The target is a DUF2845 domain-containing protein from Desulfovibrionales.

Target sequence: MRKHFFFLALLLFFAHPAQAADMRCQGDLMTPGTIITKVRQKCGDPLWEDRIGEVKSTTRSGGERLLYITQLTYEASGGYYVLTFEGGELKQSEFFQK

Starting antibody Fv, with heavy (HC) and light (LC) chains each numbered sequentially: VH: QVQLVQSGAEVKKPGSSVKVSCKASGGTFKPAIVSWVRQAPGQGLEWMGWIFVVLDQTHYAQKFQGRVTITADESTSTAYMELSSLRSEDTAVYYCARRYRKDTYWGQGTLVTVSS VL: DIQMTQSPSSLSASVGDRVTITCRASQGIGKYLNWYQQKPGKAPKLLIYDASSLHSGVPSRFSGSGSGTDFTLTISSLQPEDFATYYCQQDFLKPPTFGQGTKVEIK

Computed backbone of the complex, before any changes:
Amino acid sequence: MRKHFFFLALLLFFAHPAQAADMRCQGDLMTPGTIITKVRQKCGDPLWEDRIGEVKSTTRSGGERLLYITQLTYEASGGYYVLTFEGGELKQSEFFQK
Amino acid sequence: QVQLVQSGAEVKKPGSSVKVSCKASGGTFKPAIVSWVRQAPGQGLEWMGWIFVVLDQTHYAQKFQGRVTITADESTSTAYMELSSLRSEDTAVYYCARRYRKDTYWGQGTLVTVSS
Amino acid sequence: DIQMTQSPSSLSASVGDRVTITCRASQGIGKYLNWYQQKPGKAPKLLIYDASSLHSGVPSRFSGSGSGTDFTLTISSLQPEDFATYYCQQDFLKPPTFGQGTKVEIK
Repeated sequence: MRKHFFFLALLLFFAHPAQAADMRCQGDLMTPGTIITKVRQKCGDPLWEDRIGEVKSTTRSGGERLLYITQLTYEASGGYYVLTFEGGELKQSEFFQK
Repeated sequence: QVQLVQSGAEVKKPGSSVKVSCKASGGTFKPAIVSWVRQAPGQGLEWMGWIFVVLDQTHYAQKFQGRVTITADESTSTAYMELSSLRSEDTAVYYCARRYRKDTYWGQGTLVTVSS
Repeated sequence: DIQMTQSPSSLSASVGDRVTITCRASQGIGKYLNWYQQKPGKAPKLLIYDASSLHSGVPSRFSGSGSGTDFTLTISSLQPEDFATYYCQQDFLKPPTFGQGTKVEIK
């Protein structure tokens, strides 16, 4: 029974865990589907912006277009929010405590 | 203003590894991003990779993927770049650069010479 | 990778001259372009970010313009301390890439 206690203590020291969490800016919650221009308007300038890849999307005519995967990183609420966009549309928000 | 101080010049043999350090001086080393950029003699600048120090997240240029490892130690305010399987074409000055928002500052550079 | 091509590779100029350096990206990069100055034996110094914004402490004789694929760095009146090599760098898509550099020399 006491051996499980040591396993739990080790979990507390290994990483800055990420949590799915929406960021609130000027009273508005930045939820999936929010466009990147609204996020910039409400949340201000990020610490940085990074385009980490591309995703192919199929148009109604059957053609393909490239959508960039963009991450904005903000410092807020005692930690960091990493907001991931696809084609300028928010898909995911992760919060990392300091 | 935080200054970046890099480790001294090194001479290495082909096939070996080098680890260059980059220490914040005059403050804490909690930059949002630390990048590593190299410059071969008489040549331009080449980005190698970066680390988001607080999150320990890394990204490497494809050219260096598998040979480069970038790490950071917040307790000592020091970032590291290790390049393995060295070749003569890896002879260069290696720079660290810290970015926080729109501020970007560079270390003094570290000459690494790879010769038989 | 996005290729960055600078023009010219070198130029000679006198103190007081207006100097123009161009940078072309192999694809559209919006305004995500930085300009660096590097003197021999020294680390690069950021001059301009986001195509046209002066970095802190940079003299107003430096200016940047452009968007998309074509960008320009201008020094309105060249000073003795401006003889250096200048690099553009795209900061739009990883990996960030540099132009080959433009050396500005004393005429």

All structures and binding effects described here come from computation rather than measurement.

## Variant 1: HC 32

With A to I at HC position 32, the complex is predicted to be about as tight as that of the starting template. HC A32 only grazes target W48, and the larger isoleucine finds no lasting contact. Alanine stays.

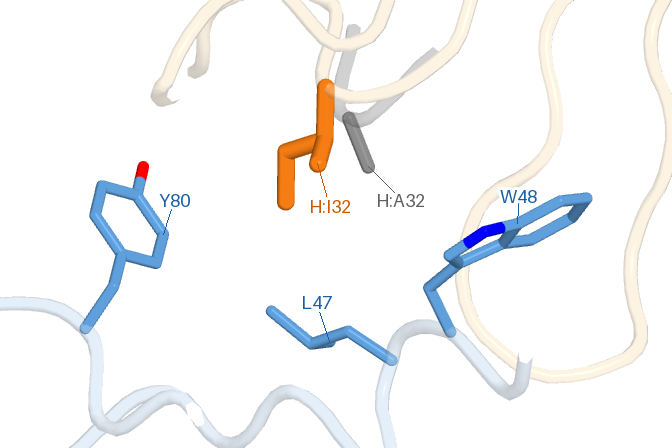
A to I at HC position 32 near target L47, W48 and Y80, with the old side chain gray, the new one orange and target residues blue. Each close-up shows one of several predicted models, with close polar atoms joined by dashes; some don't hold up in repeat predictions, and the text doesn't count them.

## Variant 2: LC 92

The variant with F to Y at LC position 92 loses predicted affinity. LC F92 lies against target R51 and Y68 and makes a backbone hydrogen bond to R51. Tyrosine keeps only the R51 packing, suggesting that its hydroxyl fits poorly here. Phenylalanine is retained.

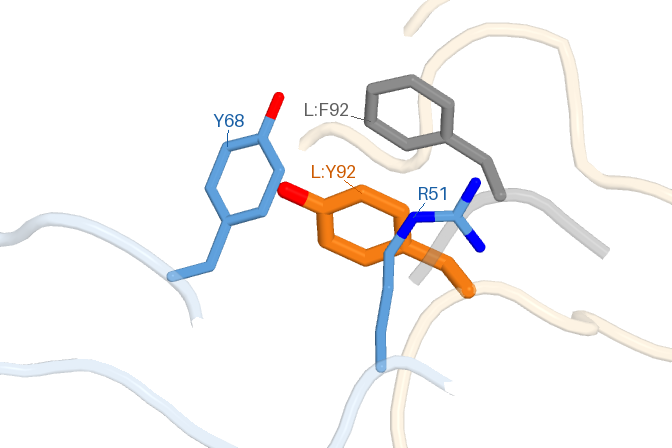
F to Y at LC position 92, with target R51 and Y68.

## Variant 3: HC 28, LC 32

Together, T to S at HC position 28 and Y to F at LC position 32 are neutral for predicted affinity. Neither residue at HC 28 engages the target. LC F32 still rests on target E49 and R51 but lacks the hydroxyl that bonded to E49, and LC K94 loses its salt bridge to target D50. These losses appear tolerable, and the template is unchanged.

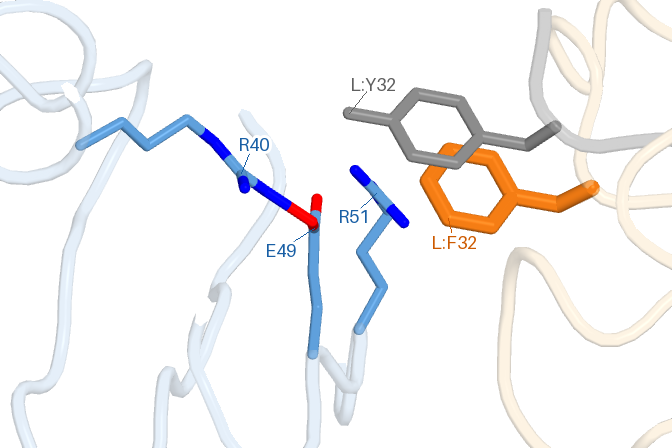
Y to F at LC position 32, with target R40, E49 and R51.

## Variant 4: LC 32

With Y to W at LC position 32, the modelled complex is about as tight as the template's. Tryptophan gives up the contacts with target E49 but stays against R51, so an aromatic face beside that arginine may suffice. Elsewhere, HC V54 gains a backbone hydrogen bond to target H16. Tyrosine stays.

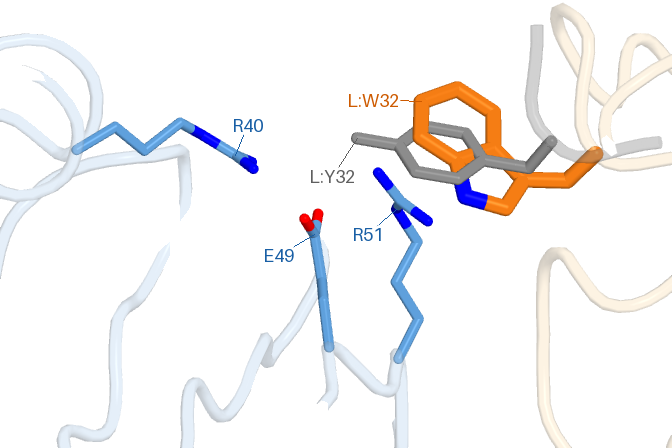
Y to W at LC position 32, with target R40, E49 and R51.

## Variant 5: HC 50 and 55

The variant with W to R at HC position 50 and L to Y at HC position 55 gains predicted affinity. At HC 50, packing against target D50 becomes a salt bridge, while LC K94 loses its own bridge to that aspartate. HC Y55 keeps leucine's contact with target F96, reaches V82, and hydrogen-bonds to W48 and T73. Either charge pairing or fuller contact with the target's strands could explain the gain. This variant becomes the template.

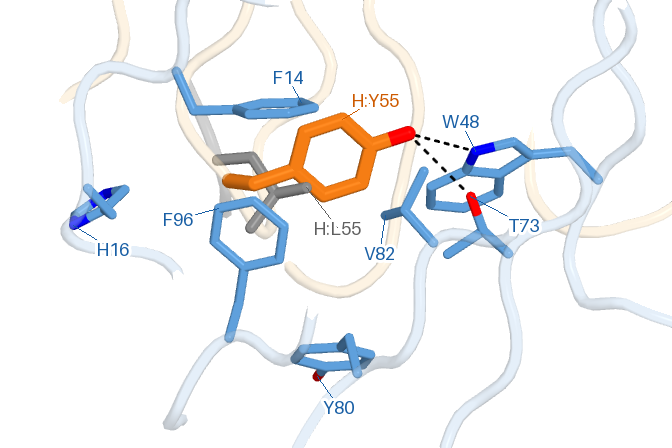
L to Y at HC position 55, with target W48, T73, Y80, V82 and F96.

## Variant 6: HC 52 and 101, LC 32

Combining F to V at HC position 52, R to L at HC position 101 and Y to D at LC position 32 reduces predicted affinity. HC V52 reaches target W48 but no longer D50. HC L101 loses the hydrogen bond to the target P46 backbone and most contact with L47. LC D32 trades ring packing and hydrogen bonds for a salt bridge to target R51, which apparently cannot offset the combined losses. None is kept.

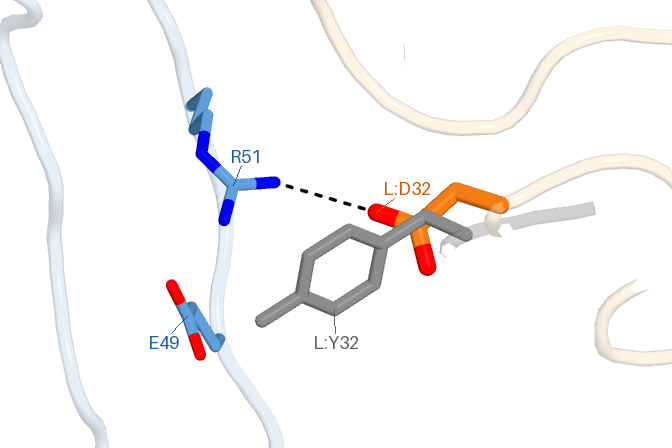
Y to D at LC position 32, with target E49 and R51.

## Variant 7: HC 50

With R to W at HC position 50, the complex is predicted to be looser than the template's. Tryptophan loses the salt bridge to target D50 and makes no stable contact, while HC Y55 loses its hydrogen bond to target W48. HC R99 pairs with D50 instead, apparently without compensating. Arginine is favored in this background and stays.

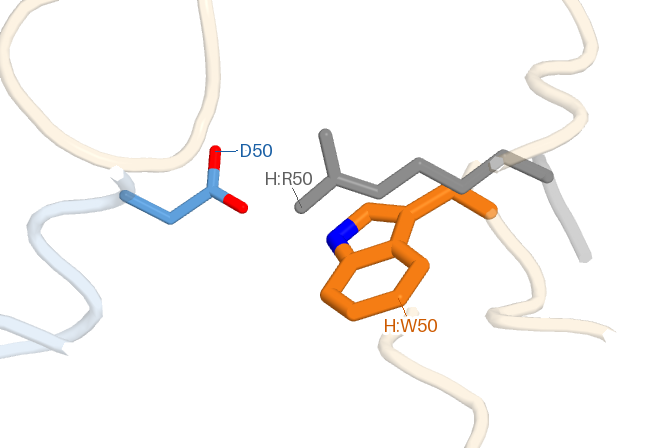
R to W at HC position 50, with target D50.

## Variant 8: LC 94

The variant with K to R at LC position 94 gains computed affinity. Both residues lie against target I52, but where lysine makes a backbone hydrogen bond with target R51, arginine forms a salt bridge with D50. Its longer reach and broad guanidinium group probably suit that carboxylate. The substitution enters the template.

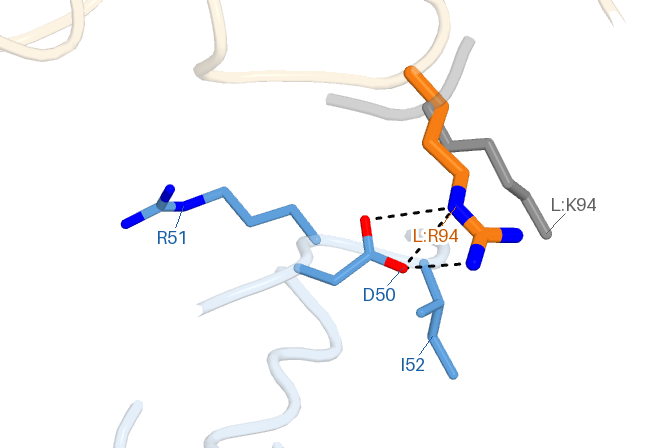
K to R at LC position 94, with target D50, R51 and I52.

## Variant 9: HC 31, 50 and 55

Three HC substitutions, P to K at position 31, R to W at position 50 and Y to L at position 55, together enhance predicted affinity. HC K31 keeps proline's contact with target L47 and exchanges those with W48 and Y80 for a salt bridge to E75. HC W50 only brushes target W48 and D50, while HC L55 gives up the W48 hydrogen bond and sits against target Y80 and F96.

The new charge pair may drive the gain, and LC R94 may make a second arginine at target D50 unnecessary, but neither effect is isolated. All three are carried forward.

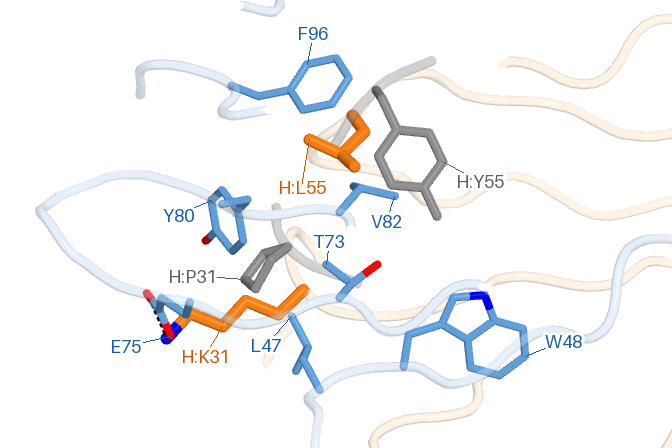
P to K at HC position 31 and Y to L at HC position 55, with target L47, E75, Y80 and F96.

## Variant 10: LC 92 and 93

With F to W at LC position 92 and L to D at LC position 93, the modelled complex is less tight than the template's. LC W92 preserves packing against target R51 and Y68. LC D93 loses leucine's contacts with target R51, G53, E54 and Y68 and puts a negative charge beside E54, making it the likelier cause. Neither is kept.

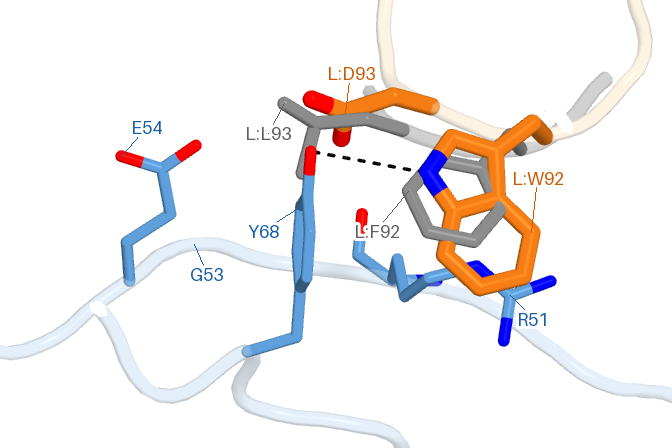
F to W at LC position 92 and L to D at LC position 93, with target R51, G53, E54 and Y68.

## Variant 11: HC 57 and 99

The variant with Q to T at HC position 57 and R to A at HC position 99 keeps its predicted affinity. HC Q57 skims target F96 and HC R99 leans on target W48, whereas the shorter replacements make no lasting contact. Both interactions seem dispensable, and the template stands.

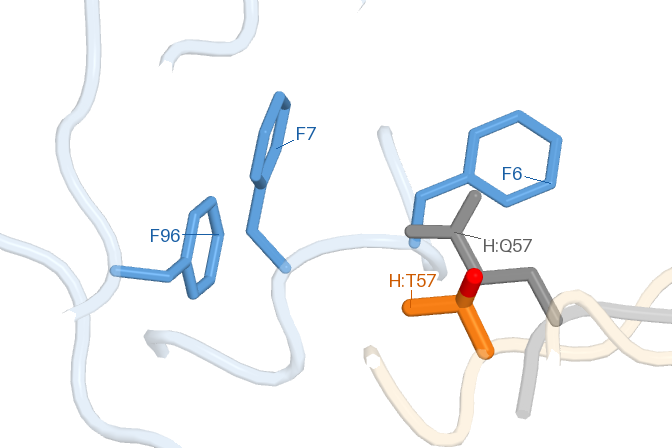
Q to T at HC position 57, with target F6, F7 and F96.

## Variant 12: HC 33 and 50

The substitutions I to K at HC position 33 and W to L at HC position 50 are jointly neutral for computed affinity. HC K33 maintains contact with target W48 and adds a salt bridge to D50, while HC L50 loses tryptophan's marginal contacts. Reduced packing by HC K31 and F52 may offset the new bridge. Neither is adopted.

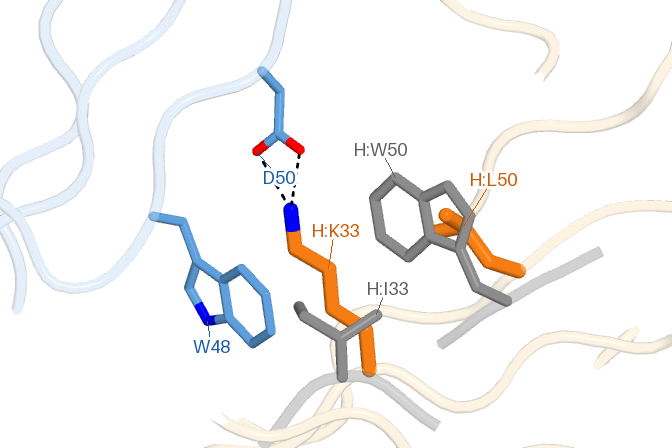
I to K at HC position 33 and W to L at HC position 50, with target W48 and D50.

## Variant 13: HC 33, LC 32

With I to V at HC position 33 and Y to F at LC position 32, the complex is predicted to be about as tight as the template's. HC V33 still reaches target W48. LC F32 loses the hydrogen bonds to target E49 and R51 but covers both, again suggesting that the ring matters more than the hydroxyl. The template is unchanged.

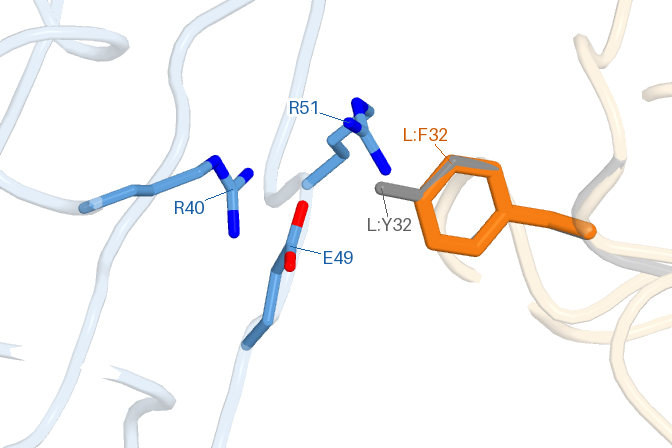
Y to F at LC position 32, with target R40, E49 and R51.

## Variant 14: HC 101, LC 93 and 94

The variant with R to G at HC position 101, L to I at LC position 93 and R to W at LC position 94 shows a large loss of predicted affinity. HC G101 abandons target P46 and L47, whereas LC I93 preserves leucine's contacts. LC W94 replaces the salt bridge to target D50 with a hydrogen bond and packing. Removing the arginines probably accounts for the loss, although their shares cannot be separated. None is kept.

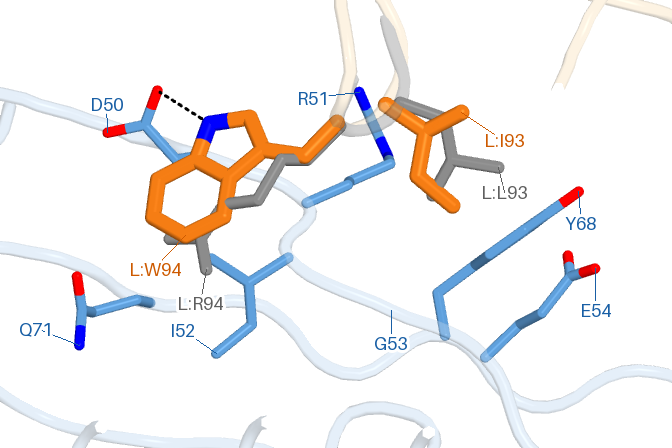
L to I at LC position 93 and R to W at LC position 94, with target D50, R51, I52 and Y68 and the old binder overlaid on the new pose.

## Variant 15: HC 52, LC 32 and 94

Combining F to V at HC position 52, Y to W at LC position 32 and R to H at LC position 94 greatly reduces predicted affinity. HC V52 loses target L47 and T73, and LC H94 loses the salt bridge to target D50, which HC R99 takes up. LC W32 keeps its packing without hydrogen bonds. Because tryptophan alone is tolerated there in an earlier template, the other two substitutions are likelier causes. The template stands.

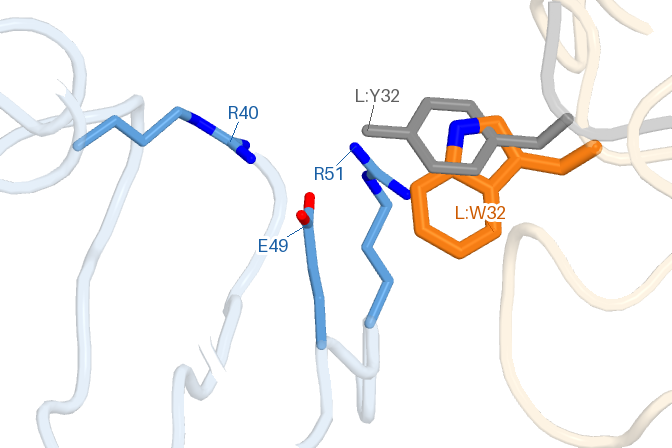
Y to W at LC position 32, with target R40, E49 and R51.

## Variant 16: HC 30 and 57

With K to W at HC position 30 and Q to V at HC position 57, the modelled complex is looser than the template's. HC W30 replaces a like charge near target K98 with packing, and HC V57 loses only a glancing contact with target F96. The contacts do not explain the decline. Neither is kept.

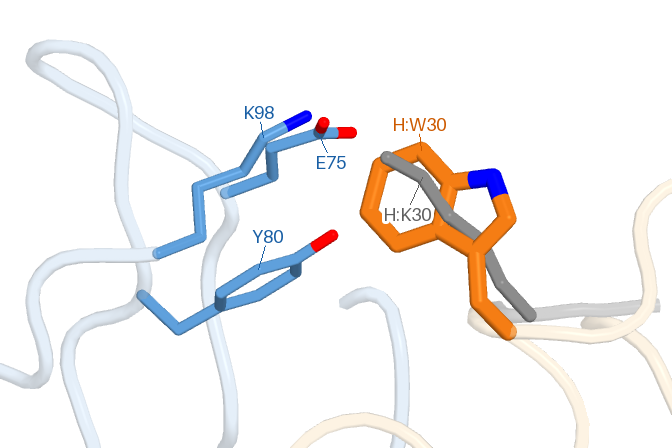
K to W at HC position 30, with target E75, Y80 and K98.

## Final design and target preferences

Variant 9 is the best design, with a confidently modelled interface and far better predicted binding than the start. Its net substitutions are P to K at HC position 31 and K to R at LC position 94.

Final sequence: VH: QVQLVQSGAEVKKPGSSVKVSCKASGGTFKKAIVSWVRQAPGQGLEWMGWIFVVLDQTHYAQKFQGRVTITADESTSTAYMELSSLRSEDTAVYYCARRYRKDTYWGQGTLVTVSS VL: DIQMTQSPSSLSASVGDRVTITCRASQGIGKYLNWYQQKPGKAPKLLIYDASSLHSGVPSRFSGSGSGTDFTLTISSLQPEDFATYYCQQDFLRPPTFGQGTKVEIK

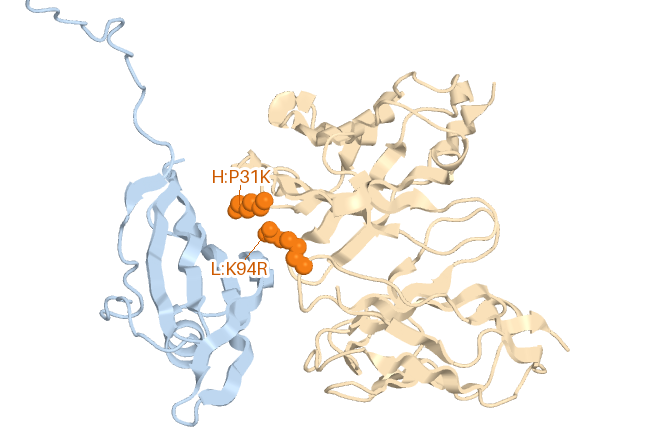
The final complex, with the target pale blue, the binder pale orange and side chains that differ from the start as orange spheres.

The predictions favor positive side chains facing the acidic residues on the target's strands. Arginine at LC 94, paired with target D50, has direct support, while lysine at HC 31, paired with target E75, is supported only in combination. Arginine at HC 50 helps when LC 94 is lysine but appears unnecessary alongside LC R94.

Around these charges, the predictions favor aromatic and aliphatic packing: HC F52 and L55 on the surface formed by target L47, W48, Y80 and F96, and LC F92 and L93 over target R51 and Y68. HC R101 holds target P46 and L47. LC 32 accepts tyrosine, phenylalanine or tryptophan, and HC 33 and 99 tolerate the replacements tried.

Tyrosine at LC 92 is disfavored on its own. Combined variants also argue against aspartate at LC 32 or 93, a small residue at HC 52, and removing arginine from LC 94 or HC 101. A new salt bridge does not reliably improve predicted affinity when packing is lost with it.